# Antibody side chains at a mixed surface of phosphopantetheine adenylyltransferase

A site that mixes nonpolar side chains, charges and exposed backbone poses a chemical problem: a binder must cover the nonpolar surface while replacing the hydrogen bonds that polar groups make with water. Here an antibody Fv faces such a site on phosphopantetheine adenylyltransferase from Acidovorax ebreus. All structures and binding outcomes are computed, not measured.

Target sequence: MAHVLAVYPGTFDPITLGHEDLVRRAARLFDRVIVAVAIAHHKKTLFSLDERMEMARQALADCPQVQVESFEGLVTEFTAARGGTAMVRGLRSGTDFDYEFQLAGMNRALVPGVETVFLTPASQYQFISSTLVREIGTLGGDVAQFVSPGVHERLLHKLGRTAAA

Starting Fv: VH: EVQLVQSGAEVKKPGESLKISCKGSGYNFTDYLIGWVRQMPGKGLEWMGDILPKASFITYSEKFKVQVTISADKSISTAYLQWSSLKASDTAMYYCARTDILTWKSDTEIEEYWGQGTLVTVSS VL: DIVMTQTPLSLSVTPGQPASISCRSSQSLENSYEETNLHWYLQKPGQSPQLLIYKVSNRASGVPDRFSGSGSGTDFTLKISRVEAEDVGVYYCSQSSPFPITFGQGTKVEIK

Numbering is sequential along each chain, and residues without a heavy-chain or light-chain label belong to the target. Each step edits the parent sequence, the best design so far.

## Arginine in place of heavy-chain Lys54, alanine in place of light-chain Glu30

The lysine hydrogen-bonds to the Leu110 backbone, while the glutamate grazes Ser129 and Thr131. The variant is predicted to bind worse and is dropped. It yields no reliable pose to explain the loss.

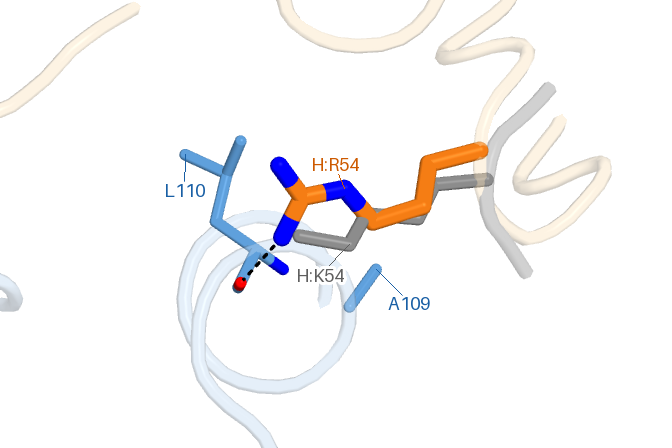
Heavy-chain Arg54 near Ala109 and Leu110, with the old side chain gray, the new orange and target residues blue. The close-ups each come from a single predicted structure, whose polar contacts are dashed; only those that persist from model to model count as bonds in the text.

## Glutamine in place of light-chain Asn31, leucine in place of light-chain Phe99

The asparagine backbone hydrogen-bonds to Arg92, and the phenylalanine rests against Gln102. These edits compromise predicted affinity and are discarded. The modelled complex is again too uncertain to interpret.

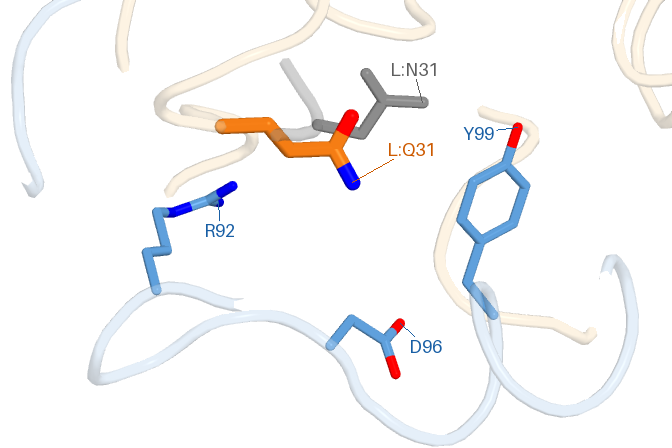
Light-chain Gln31 with Arg92, Asp96 and Tyr99.

## Arginine in place of both heavy-chain Asp31 and heavy-chain Lys105

The aspartate scarcely reaches Leu110, and the lysine lies against Leu74. Predicted affinity rises, and both edits are kept. Heavy-chain Arg31 forms a salt bridge with Glu77, while heavy-chain Arg105 covers Gly73 and Leu74. The new charge pair plausibly helps, although neither edit is tested alone.

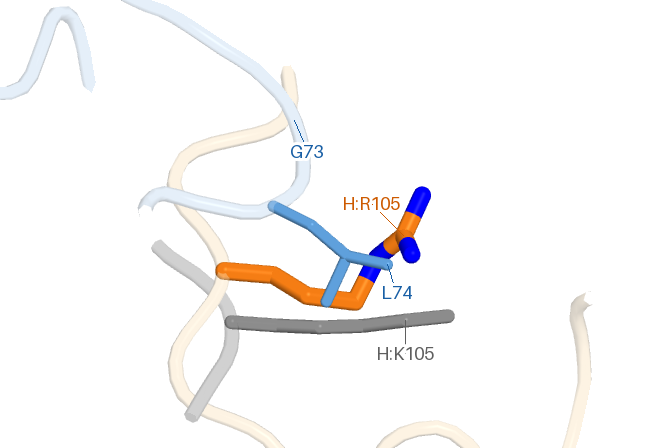
Heavy-chain Arg105 with Gly73 and Leu74.

## Asparagine in place of heavy-chain Leu33, proline in place of heavy-chain Lys54

The leucine contacts Met106, and the lysine bonds to the Leu110 backbone. Introducing these edits decreases predicted affinity, so the parent sequence stands. Asparagine still meets Met106, but proline has no stable contact. A polar amide may suit methionine poorly, and proline cannot donate the lost hydrogen bond.

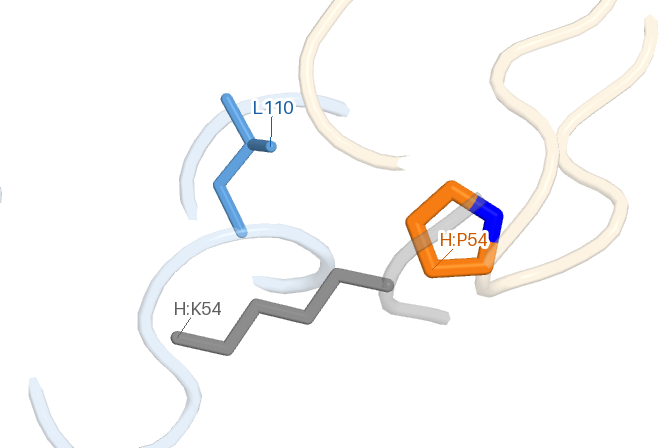
Heavy-chain Pro54 with Leu110.

## Phenylalanine in place of heavy-chain Arg31, arginine in place of light-chain Asn31

The existing arginine pairs with Glu77, while the asparagine now only brushes Asp96. This variant is expected to bind worse and is dropped. No dependable pose emerges, though phenylalanine necessarily forfeits the salt bridge.

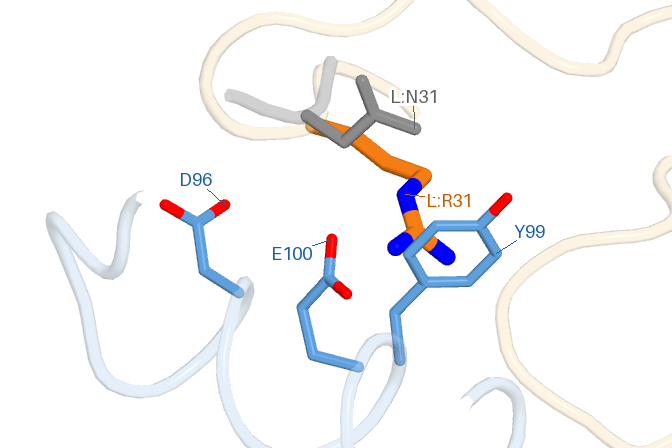
Light-chain Arg31, overlaid on the earlier pose, with Asp96, Tyr99 and Glu100.

## Proline in place of heavy-chain Leu102, threonine in place of heavy-chain Ser106

The leucine skims Leu103 and Met106. The serine contacts Ala38 and bonds to the Phe71 and Gly73 backbones. The edits boost predicted affinity and are carried forward. Proline settles against Tyr99, Leu103 and Met106, while threonine contacts Ala38 and Glu72 and bonds to the Gly73 backbone. Proline's ring may stiffen the loop against this helix, but its contribution is not isolated.

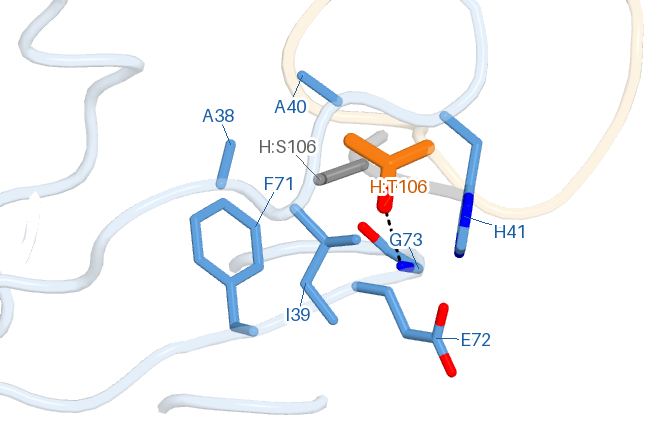
Heavy-chain Thr106 with Ala38, Phe71, Glu72 and Gly73.

## Aspartate in place of light-chain Asn31, tyrosine in place of light-chain Phe99

Both old residues make only glancing contacts around the target's Tyr99. Computed affinity goes up, making this the parent sequence. Aspartate hydrogen-bonds to Tyr99, and the new tyrosine lies against Gln102 and Met106. Light-chain Glu35 also gains a salt bridge with Lys43. Closer engagement of the helix probably outweighs the bonds lost to Asp96 and Glu100.

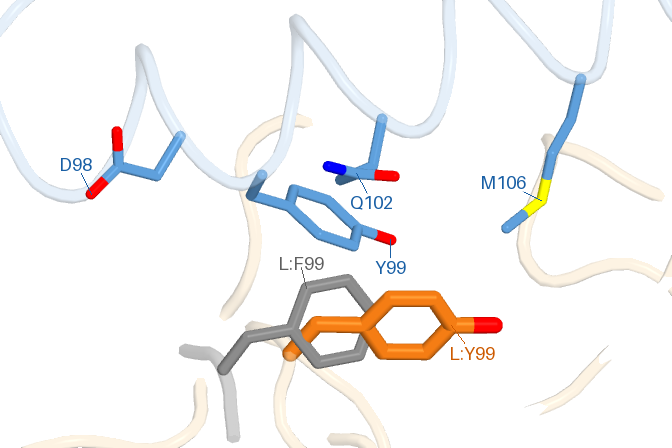
Light-chain Tyr99 with the target's Tyr99, Gln102 and Met106.

## Tyrosine in place of heavy-chain Arg105, leucine in place of light-chain Glu34

The arginine rests on Leu74. The glutamate hydrogen-bonds to Lys43, Ser130 and Thr131 and pairs with Arg134. Introducing these edits sharply decreases predicted affinity, and neither is kept. Tyrosine meets Phe71 and Val75, while leucine reaches only Ser129. Losing the carboxylate's polar network is the likeliest cause, though tyrosine may contribute.

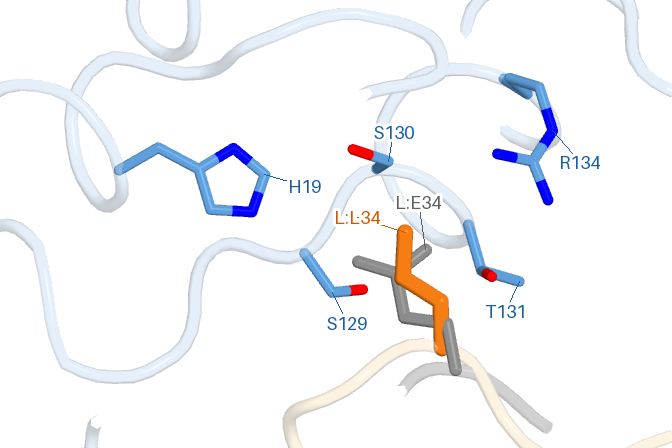
Light-chain Leu34 with Ser129, Ser130, Thr131 and Arg134.

## Threonine in place of heavy-chain Asp107, leucine in place of light-chain Asp31

The heavy-chain aspartate contacts Glu72, and the light-chain one bonds to Tyr99. The variant is predicted to bind about as well, so the parent sequence stays. Threonine makes a backbone hydrogen bond with His42, and leucine leans on Thr95 and Tyr99. These contacts may offset the lost hydrogen bonds.

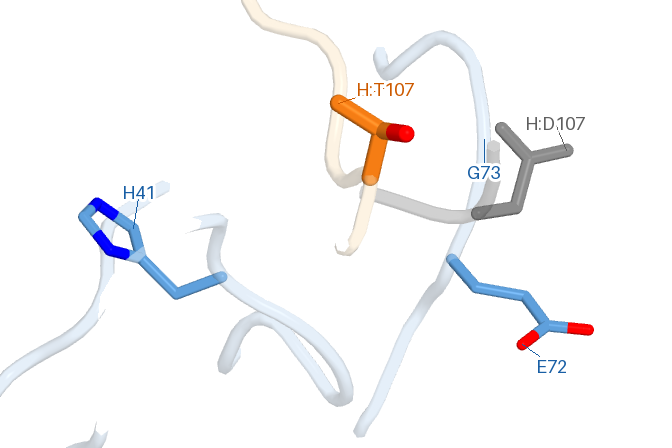
Heavy-chain Thr107 with His41, Glu72 and Gly73.

## Aspartate in place of heavy-chain Pro102, phenylalanine in place of light-chain Asp31

The proline covers Leu103 and Met106, and the light-chain aspartate bonds to Tyr99. The edits compromise modelled affinity and are discarded. The new aspartate bonds to Tyr99, while phenylalanine merely grazes Arg92 and Asp96. One replacement bond probably cannot repay the packing lost at both positions.

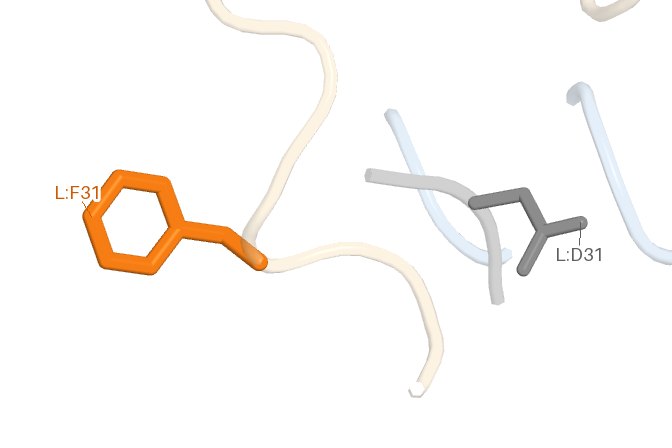
Light-chain Phe31, with the old binder overlaid on the new pose and no target residue close enough to draw.

## Phenylalanine in place of heavy-chain Trp104, serine in place of heavy-chain Thr106

Both old residues touch Ala38 and Phe71, and threonine bonds to the Gly73 backbone. Predicted affinity rises, and both edits enter the parent sequence. Phenylalanine nestles among Pro9, Gly10, Ala38, Phe71 and Val75, bonding backbone to backbone with Val75. The restored serine bonds to the Ile39, Phe71 and Gly73 backbones. Together, the smaller side chains may let the loop seat more closely.

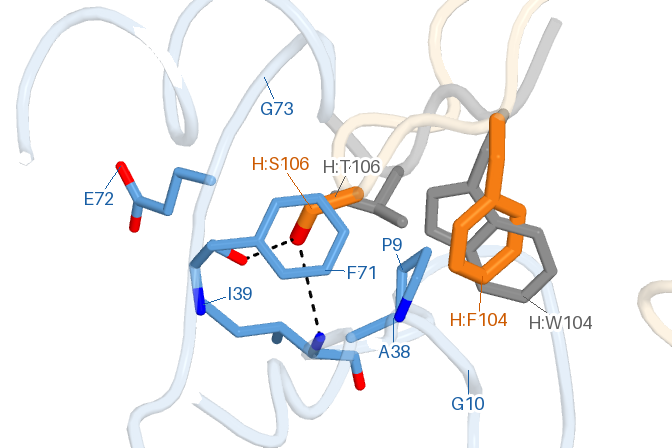
Heavy-chain Phe104 and heavy-chain Ser106 with Pro9, Gly10, Ala38, Ile39, Phe71 and Gly73.

## Proline in place of heavy-chain Ile101, tyrosine in place of heavy-chain Ile110

The first isoleucine contacts Met106 and Leu110, whereas the second has no persistent partner. Introducing these edits leaves predicted affinity essentially unchanged, and neither is adopted. Proline retains both contacts and tyrosine gains none, which probably explains the tolerance.

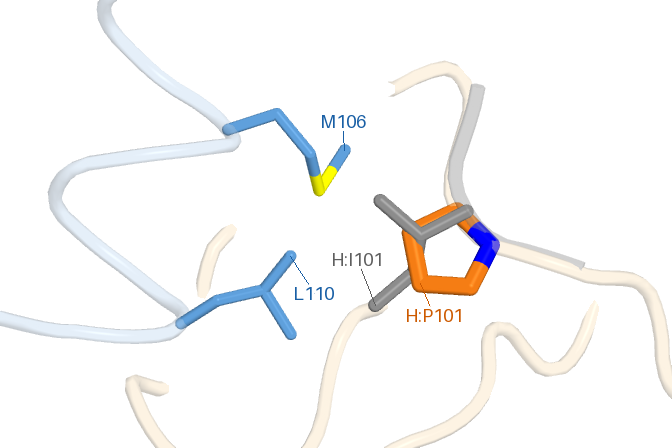
Heavy-chain Pro101 with Met106 and Leu110.

## Isoleucine in place of heavy-chain Ser106, glutamine in place of light-chain Tyr33

The serine bonds to target backbone, while the tyrosine contacts Pro9 and hydrogen-bonds to Arg89. The variant is predicted to bind worse and is dropped. Isoleucine touches Pro9, Ala38 and Phe71, and glutamine touches Arg89. Packing apparently cannot replace the hydrogen bonds that both positions lose.

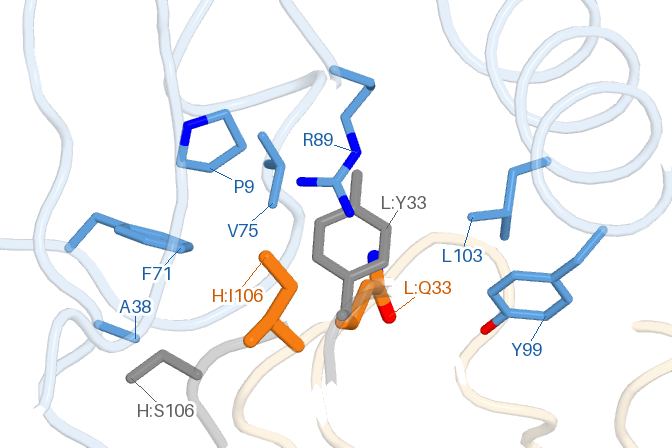
Heavy-chain Ile106 and light-chain Gln33 with Pro9, Ala38, Phe71 and Arg89, the old binder overlaid on the new pose.

## Leucine in place of heavy-chain Pro102, asparagine in place of light-chain Asp31

The proline sits against Met106, and the aspartate bonds to Tyr99. Restoring both starting residues severely compromises predicted affinity, so the parent sequence stands. Leucine finds no lasting contact, asparagine touches Tyr99 without bonding, and heavy-chain Thr103 loses its bond to Asn107. Because an earlier step tolerates losing the Tyr99 bond, a loosened heavy-chain loop may matter more, though the edits are not separated.

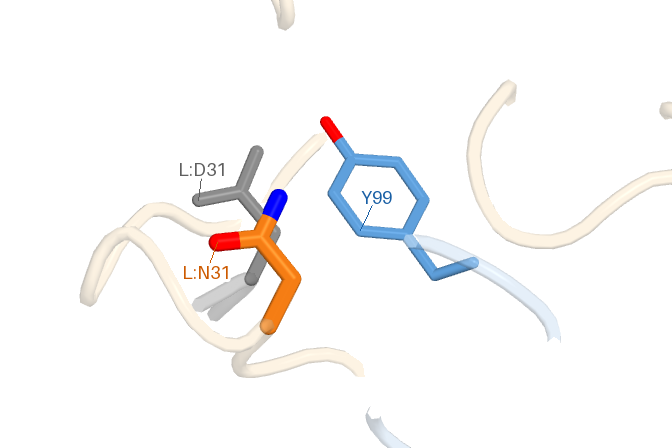
Light-chain Asn31 with Tyr99.

## What the target asks of a binder

The best design comes from the step introducing heavy-chain Phe104 and is predicted to bind far better than the start, with a confidently modelled interface. It also carries heavy-chain Arg31, Pro102 and Arg105, and light-chain Asp31 and Tyr99.

Final Fv: VH: EVQLVQSGAEVKKPGESLKISCKGSGYNFTRYLIGWVRQMPGKGLEWMGDILPKASFITYSEKFKVQVTISADKSISTAYLQWSSLKASDTAMYYCARTDIPTFRSDTEIEEYWGQGTLVTVSS VL: DIVMTQTPLSLSVTPGQPASISCRSSQSLEDSYEETNLHWYLQKPGQSPQLLIYKVSNRASGVPDRFSGSGSGTDFTLKISRVEAEDVGVYYCSQSSPYPITFGQGTKVEIK

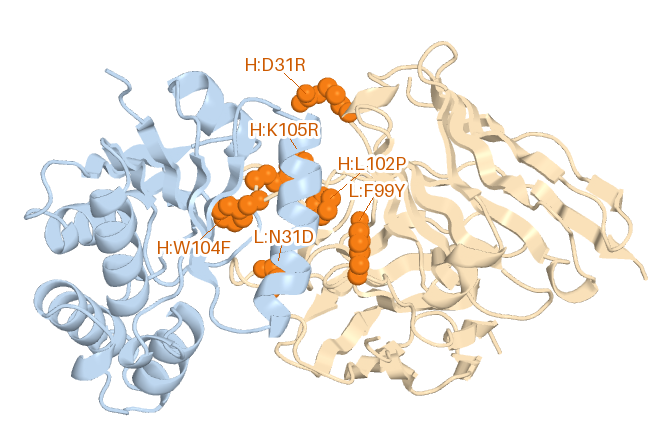
The final complex, with the target pale blue, the binder pale orange and side chains differing from the start as orange spheres.

As far as paired edits can show, the predictions favor compact nonpolar packing bordered by specific polar contacts. Among heavy-chain positions, this means proline at 102 and nonpolar residues at 33 and 101 against Met106, phenylalanine at 104 beside Phe71, and a small hydroxyl side chain at 106. Arginine at 31 complements Glu77, and lysine at 54 reaches the Leu110 backbone.

Among light-chain positions, they favor glutamate at 34 for Ser130 and Thr131, tyrosine at 33 for Arg89, and tyrosine at 99 for Gln102 and Met106. Aspartate at 31 suits the target's Tyr99, although leucine appears tolerable. The predictions argue against placing polar residues on the Leu103 and Met106 patch, or hydrocarbon side chains where polar ones bond to target backbone.